# A minibinder against ribosomal RNA large subunit methyltransferase H

The binder covered a largely hydrophobic surface on ribosomal RNA large subunit methyltransferase H from a Bacteroidales bacterium, where helices run beside an exposed loop. All structures and binding outcomes here are computational predictions, plausible but not measured.

Target: MNIVLLCMGKTQMPYLKEGIHDYEKRLKHYVRFARIELPDLKNTASTPIPSIKEKEGKQLLKQVKSGDHLILFDERGSTYTSKQMSFQIEQHLQKGTKRLVFAIGGAYGFSEEIKNRAQETWSLSSLTFPHQLVRLLCIEQIYRCFTIIKRENYHHE

Starting binder, 89 residues: GKSAREILEEIKEELEEIIEEGGTLRDQLDAFKESMAEIPMPEALEDEYEMFVNAMDPLADFGENASEELEEFVTSFFESYVEYLEAHQ

The two are predicted to dock like this:
């Protein structure tokens, strides 16, 4: 199974880039993983928020293949503990999901178009975070899921 | 004791002082953790707090100097946390 973390916009802060890169390296020991950061939209100062969301949604969808299982990270999604999230990922491994795509939207969230394409929507938390930080939180949680899955498989012997 | 909102204001001041005194990102994160320990942690938020600390901890190792950006991250978490507590009383 291949996991893709698909982000709308670039990571700006140097130590945030390093933290994300460190988790990416750790995660690649467990699973085939790619991180895709799409460029920020240009000239949005006078663009209505719904139009920004629609344009971002179209950019995100260009990276999503027809066979992908798409999960959106959105505050209105299902909230899981780390153990529950690890169980969901393990189900995808067992049923042979080929490409599992986690998407993180821009600061304004997702368009209806990408919400309609998504199979699931997950929430990291009932709390609100700066959108740049969300990508670090997402990759840390995905990594932790694999540490849980690996531990449980070895402890059942 | 102090309310969660009072503790939030105190930690904001402390994090700024750490920057001014030439402290480290580790100093900022440790001060944040100490402030959070003064407030009851609802069971519903234990995983969120653990997630946040686990994500933030290695940033303190990658960066050296205290920063306004780390201050913003930890105070944003704290602010959301206080808003959650006030909404669920």
């Amino acid at each position: 199974m291949n996991i893709v973390l698909l982000c709308m916009g670039k990571t700006q802060m140097p130590y945030l880039k390093e933290g994300i890169h460190d988790y990416e390296k750790r995660l690649k020991h467990y699973v085939r993983f790619a991180r895709i950061e799409l460029p920020d939209l240009k000239n949005t100062a006078s663009t209505p928020i719904p139009s920004i969301k629609e344009k971002e949604g179209k950019q995100l969808l260009k990276q999503v293949k027809s066979g992908d299982h798409l999960i959106l990270f959105d505050e209105r999604g299902s909230t899981y503990t780390s153990k529950q999230m690890s169980f969901q990922i393990e189900q995808h491994l067992q049923k042979g999901t080929k490409r599992l795509v986690f998407a993180i939207g821009g600061a304004y969230g997702f368009s209806e178009e990408i919400k309609n394409r998504a199979q699931e929507t997950w929430s990291l938390s009932s709390l609100t975070f700066p959108h740049q930080l969300v990508r670090l939180l997402c990759i840390e949680q995905i990594y932790r899921c694999f540490t849980i899955i690996k531990r449980e498989n070895y402890h059942h012997e | 004791g102090k309310s969660a909102r009072e503790i939030l204001e105190e930690i904001k001041e402390e994090l700024e002082e750490i920057i001014e005194e030439g402290g480290t990102l580790r100093d900022q994160l440790d001060a944040f953790k100490e402030s959070m320990a003064e407030i009851p942690m609802p069971e519903a938020l234990e995983d969120e707090y653990e997630m946040f600390v686990n994500a933030m901890d290695p940033l303190a190792d990658f960066g050296e100097n205290a920063s306004e950006e780390l201050e913003e991250f930890v105070t944003s978490f704290f602010e959301s946390y206080v808003e959650y507590l006030e909404a669920h009383q």

The binder's third and fourth helices lay across the target's Leu127, Phe129, Leu133 and Leu136, reaching Tyr15 at one end. Each trial mutated the template, meaning the best binder up to that point.

## Trial 1: Glu48 to Ser, Pro58 to Leu

In the binder's third helix, Glu48 rested against the target's Ser125 and Leu127, and Pro58 against its Tyr23. With both mutations, we'd expect much stronger binding, and the variant became the template.

Ser48 hydrogen-bonded to the target's Ser125, while Leu58 spread across its Gly19, Asp22 and Tyr23. Removing a proline may also have steadied the helix, though neither mutation was tested alone.

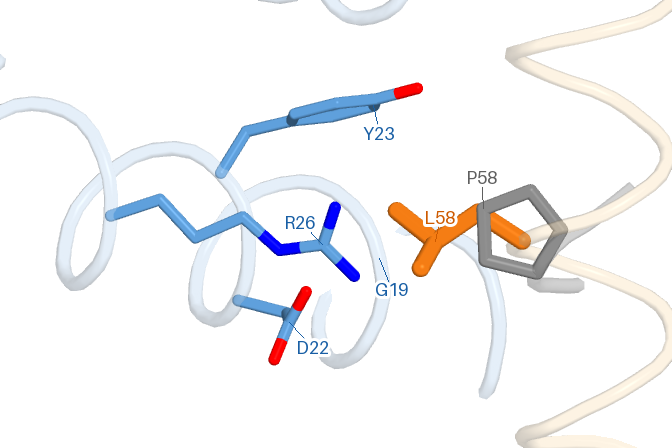
Pro58 to Leu, with the old side chain gray, the new one orange, and target Gly19, Asp22, Tyr23 and Arg26 blue. In every panel, a dashed line is a polar contact in that particular model; the text follows the consensus of the predictions, so the two can differ.

## Trial 2: Phe52 to Tyr, Leu59 to Glu

In the same helix, Phe52 touched the target's Phe129 and Leu133, and Leu59 its Tyr15, Leu16 and Leu136. The pair was predicted to be highly unfavorable and was discarded.

No reliable binding mode emerged. Burying a hydroxyl and a charge among hydrophobic residues would plausibly be costly.

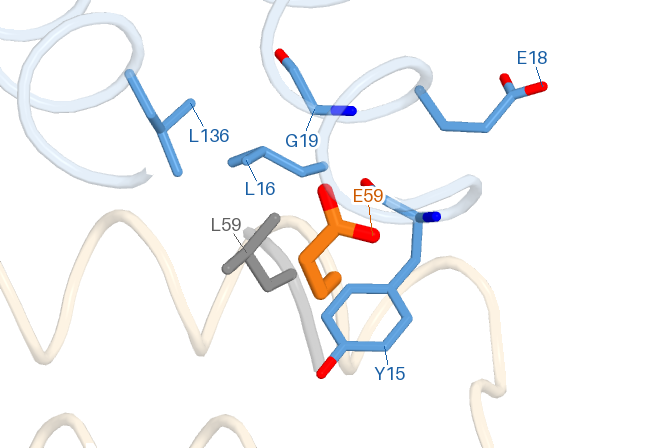
Leu59 to Glu, overlaid on the template's pose, near target Tyr15, Leu16 and Leu136.

## Trial 3: Leu59 to Met

Here Leu59 alone changed, in its niche among the target's Tyr15, Leu16 and Leu136. Methionine was expected to lower affinity, so leucine stayed.

Met59 kept the target's Tyr15 and reached Leu133, but left Leu16 and Leu136. Hydrophobicity alone was apparently insufficient; leucine's branched shape probably fitted better.

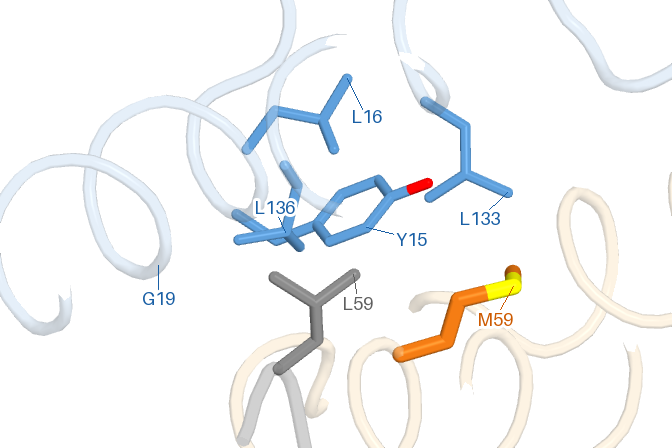
Leu59 to Met beside target Tyr15, Leu16, Leu133 and Leu136.

## Trial 4: Asp47 to Asn, Leu70 to Ile

Asp47, in the third helix, grazed the target's Thr81 and Ser82; Leu70, in the fourth, brushed its Tyr15. What these mutations did, basically, was sharply reduce predicted binding, and neither was kept.

The binder shifted. Asn47 hydrogen-bonded to the backbone of target Leu124, Ile70 had no stable contact, and binder Met51 left target Leu137. Either the lost charge or isoleucine's poorer fit in a helix could have contributed.

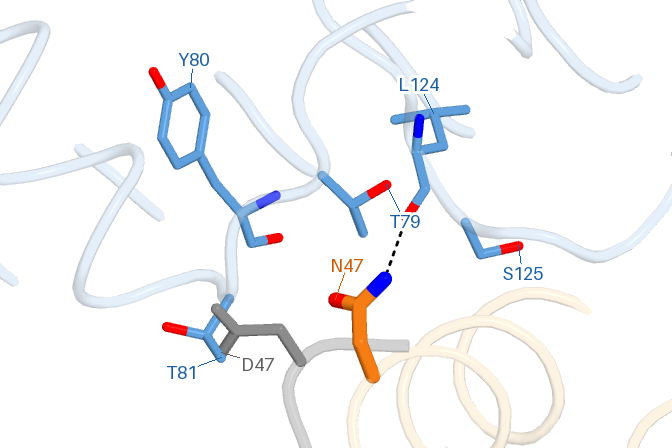
Asp47 to Asn, with the template overlaid on the variant's pose, near target Thr81, Leu124 and Ser125.

## Trial 5: Gly63 to Trp, Ser80 to Phe, Tyr81 to Ile

Gly63, in a binder loop, just reached the target's Tyr15. In the fourth helix, Ser80 touched the target's Leu127 and hydrogen-bonded to Thr128, while Tyr81 skimmed Leu127. With these mutations, the modelled association weakened greatly, and the template stood.

The model could not place this binder convincingly. Phenylalanine cannot make serine's side-chain hydrogen bonds, and tryptophan may have strained the loop, but the effects were inseparable.

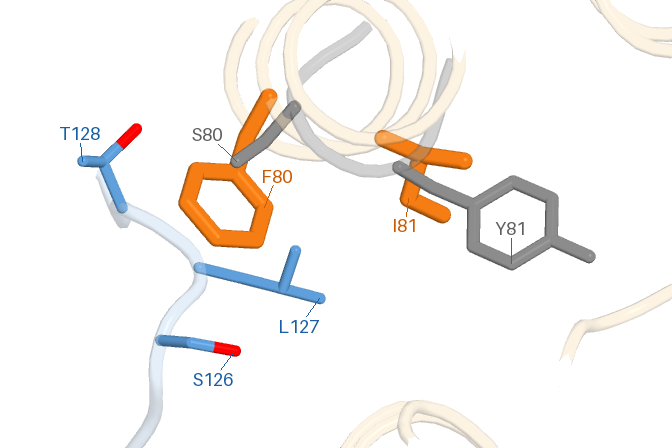
Ser80 to Phe and Tyr81 to Ile, overlaid on the template's pose, near target Ser126, Leu127 and Thr128.

## Trial 6: Leu8 to Phe, Ser67 to Asp, Glu71 to Ala

The binder's loop residue Ser67 hydrogen-bonded to the target's Tyr15; Leu8 and Glu71, in the first and fourth helices, had no lasting target contact. For this variant we'd expect stronger binding, and all three mutations were carried forward.

Asp67 retained the hydrogen bond and also leaned on the target's Tyr15, as binder Phe62 now did. Phe8 and Ala71 stayed off the target. Snugger packing around the tyrosine may have helped, but so might changes within the binder.

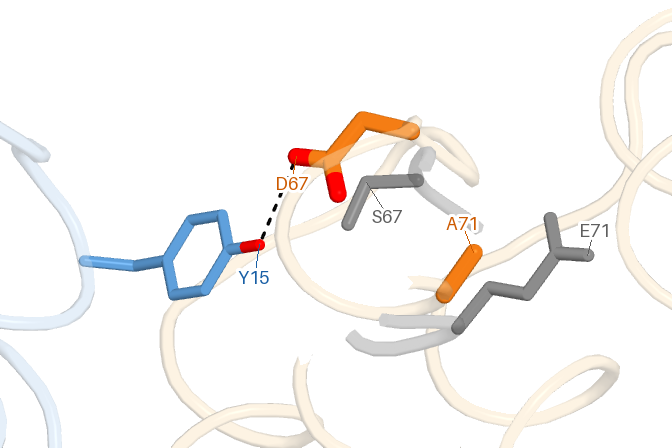
Ser67 to Asp and Glu71 to Ala, with target Tyr15.

## Trial 7: Leu70 to Gln, Phe77 to Tyr

Along the fourth helix, Leu70 lightly touched the target's Tyr15, and Phe77 lay against its Leu127 and Phe129. The combination was computed to be very unfavorable and was dropped.

Gln70 packed against the target's Tyr15, and Tyr77 exchanged Leu127 for Leu133. Binder Ser48 lost its hydrogen bond to target Ser125. Both mutations added polarity, which probably suited these hydrophobic surroundings poorly.

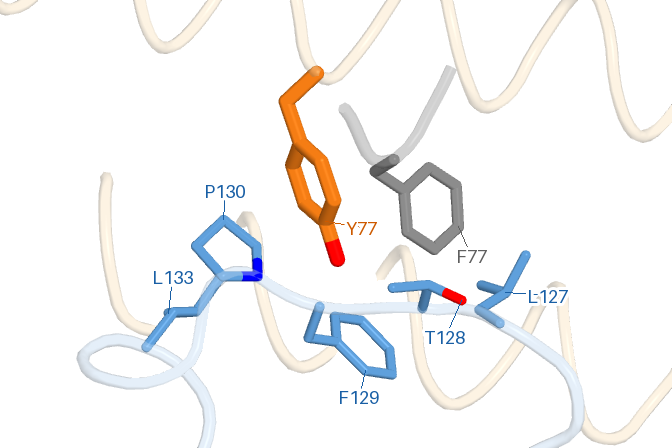
Phe77 to Tyr beside target Leu127, Phe129 and Leu133.

## Trial 8: Glu64 to Tyr

Glu64 sat in the loop between the third and fourth helices, without consistent target contact. Tyrosine there was expected to raise affinity, and it joined the template.

Tyr64 packed against the target's Tyr15 and hydrogen-bonded to its Glu18. A few contacts elsewhere came and went, but the likely benefit was an idle acid near a target acid becoming a ring that could both pack and donate a hydrogen bond.

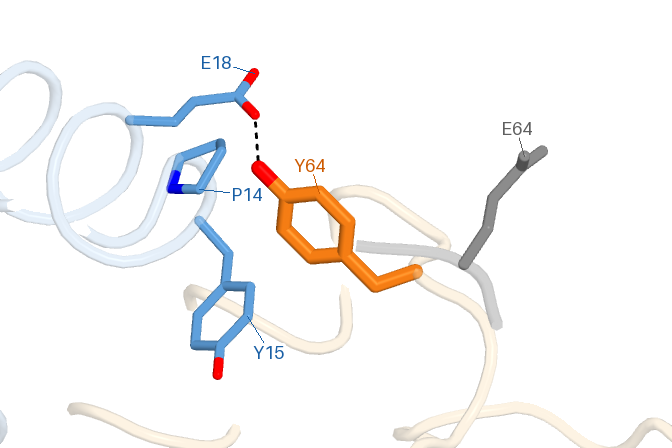
Glu64 to Tyr beside target Pro14, Tyr15 and Glu18.

## Trial 9: Phe73 to Tyr

Phe73, in the fourth helix, nestled among the target's Met13, Tyr15, Leu16, Pro130 and Leu133. Tyrosine essentially left predicted binding as it was, and the template kept phenylalanine.

Tyr73 preserved all those contacts except Met13. The ring presumably did the work, with the hydroxyl merely tolerated.

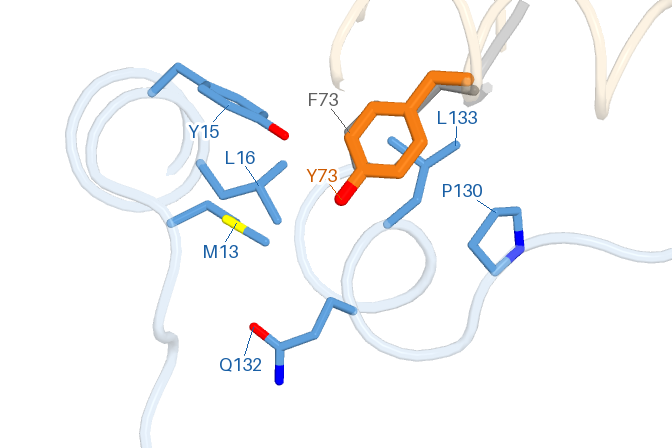
Phe73 to Tyr among target Met13, Tyr15, Leu16, Pro130 and Leu133.

## Trial 10: Met51 to Tyr, Phe73 to Tyr, Ser80 to Tyr

Met51, in the third helix, lay among the target's Leu124, Phe129, Leu137 and Gln141. Phe73 bridged the target's Tyr15 and Pro130, and Ser80 bonded to its Thr128. With three tyrosines, binding was predicted to weaken drastically, so none was adopted.

Tyr51 hydrogen-bonded to the backbone of target Leu124 but lost Phe129, Tyr73 lost target Met13 and Tyr15, and Tyr80 gave up the bonds to target Thr128. Since Tyr73 alone was tolerated, suspicion fell on the other two.

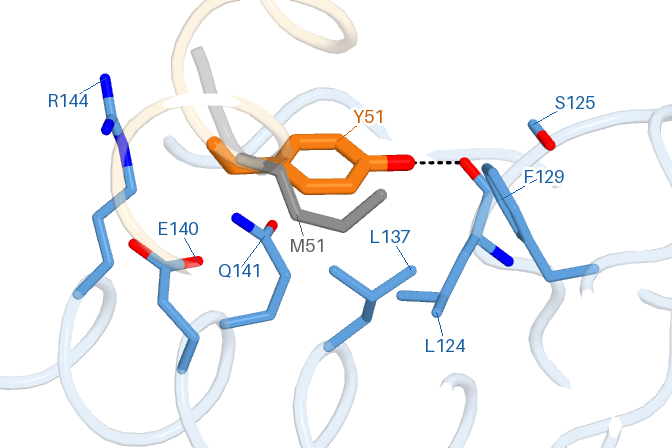
Met51 to Tyr among target Leu124, Phe129, Leu137 and Gln141.

## Trial 11: Asn54 to Ser

Asn54, in the third helix, hydrogen-bonded to the target's Glu140 and, through its backbone, to Tyr23. For the serine variant we'd expect binding on par with the template, which was retained.

Ser54 kept the backbone bond and still touched the target's Glu140, but hydrogen-bonded to Arg144 instead. One polar partner seemingly replaced another.

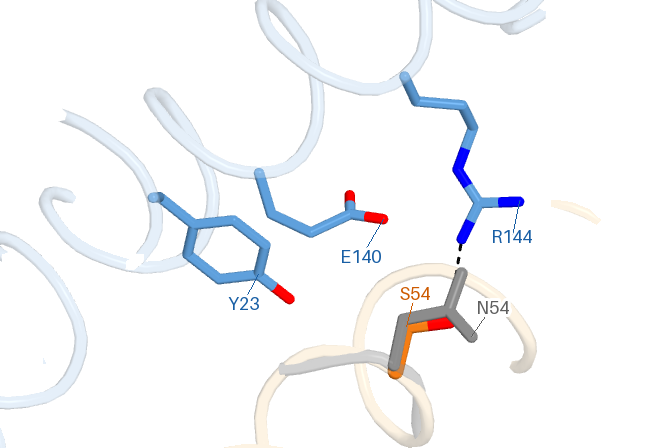
Asn54 to Ser beside target Tyr23, Glu140 and Arg144.

## Trial 12: Ser80 to Thr

Ser80 touched the target's Leu127 and hydrogen-bonded to both the backbone and side chain of Thr128. Threonine was predicted to be roughly neutral, and serine stayed.

Thr80 kept the packing and the bond to the target's backbone, suggesting that the side-chain bond was dispensable.

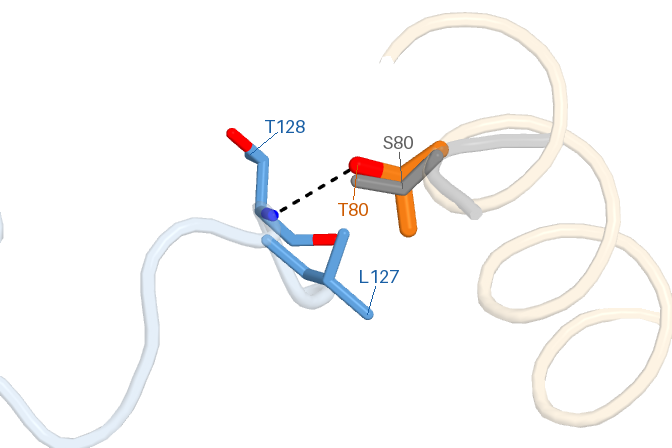
Ser80 to Thr beside target Leu127 and Thr128.

## Trial 13: Tyr64 to Glu, Leu70 to Met

Tyr64 and Leu70 both rested on the target's Tyr15, with Tyr64 also bonding to Glu18. These mutations were expected to lower affinity and were not retained.

Glu64 again lacked a stable contact, Met70 only grazed the target's Tyr15, and binder Phe73 lost both Tyr15 and Leu16. Undoing the earlier tyrosine gain could account for this, leaving methionine's role uncertain.

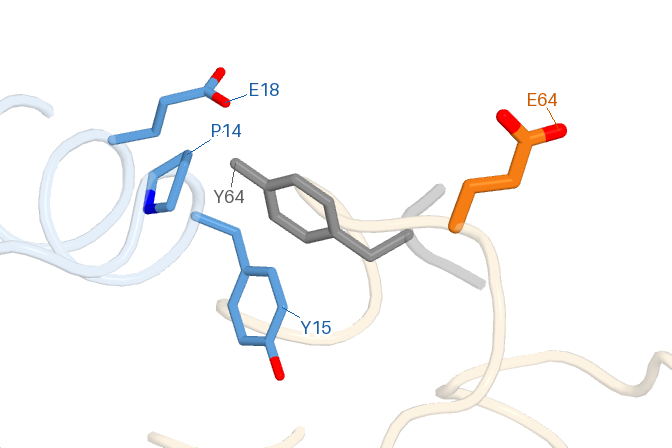
Tyr64 to Glu beside target Pro14, Tyr15 and Glu18.

## Trial 14: Asp47 to Thr, Glu50 to Trp, Ala55 to Lys

In the third helix, Asp47 and Glu50 formed salt bridges with the target's Arg144. Asp47 also engaged the target's Thr81 and Ser82, and Ala55 tucked against its Leu136. Together the mutations severely reduced predicted binding, and the template remained.

No trustworthy complex resulted. Removing both acids and placing a long, charged side chain against leucine were each plausible causes.

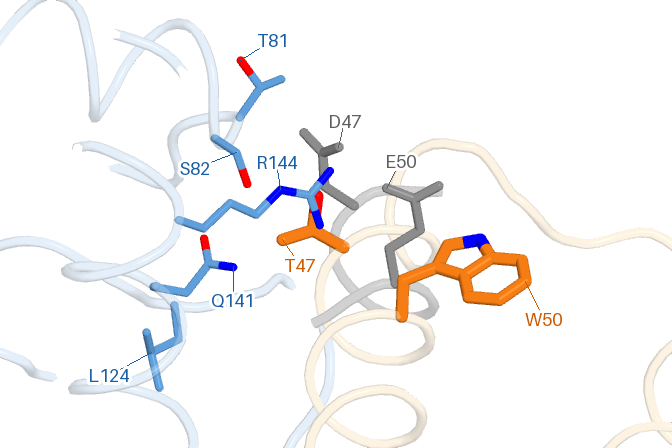
Asp47 to Thr and Glu50 to Trp, overlaid on the template's pose, near target Thr81, Ser82 and Arg144.

## Trial 15: Ser80 to Tyr

Ser80, which touched the target's Leu127 and bonded to Thr128, changed alone. With tyrosine there, the modelled interaction weakened greatly, so serine was kept.

Tyr80 lay against the target's Ser126 and Leu127 without bonding to Thr128, and distant binder residues Leu70 and Phe73 lost target Tyr15. Since threonine was tolerated, the site probably needed a hydroxyl close to the helix. This mutation could by itself explain the loss in trial 10.

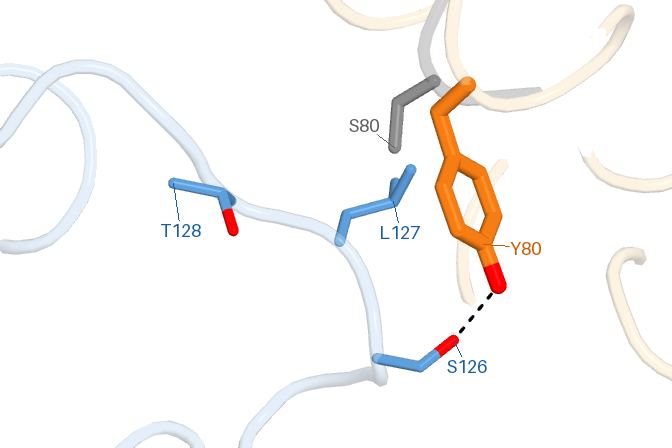
Ser80 to Tyr beside target Ser126, Leu127 and Thr128.

## The resulting binder

The best design came from trial 8, carrying Phe8, Ser48, Leu58, Tyr64, Asp67 and Ala71. Its interface was modelled confidently, and it was predicted to bind far better than the starting binder.

Final sequence: GKSAREIFEEIKEELEEIIEEGGTLRDQLDAFKESMAEIPMPEALEDSYEMFVNAMDLLADFGYNADEELAEFVTSFFESYVEYLEAHQ

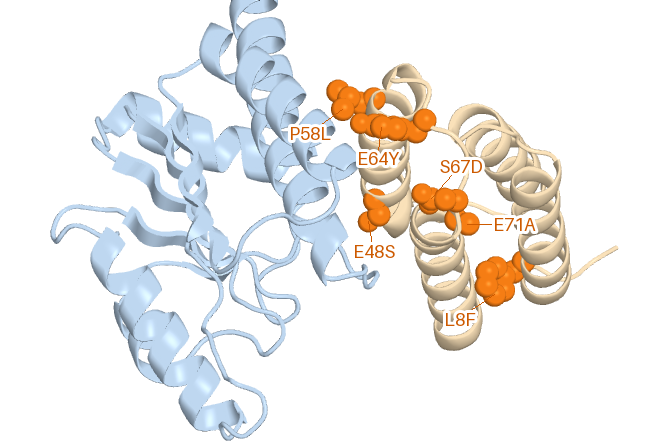
The final complex, with the target pale blue, the binder pale orange, and side chains that differ from the start as orange spheres.

## What this target wants

The predictions favored a hydrophobic center, with binder Met51, Phe52, Ala55, Leu59, Phe73 and Phe77 covering the target's Phe129, Leu133, Leu136 and their neighbors. Leucine was preferred over methionine at binder position 59, while position 73 accepted either phenylalanine or tyrosine.

At the rim, they favored binder Tyr64 against target Tyr15 and Glu18, serine or threonine at 80 facing target Thr128, and asparagine or serine at 54. Binder Ser48 with Leu58 was supported only as a pair, and Phe8, Asp67 and Ala71 only as a group.

The predictions argued most directly against a bulky ring at binder position 80. On evidence from combined mutations, they also discouraged adding charge or polarity to the center, replacing Leu70, or removing the acids at 47 and 50 that faced the target's Arg144.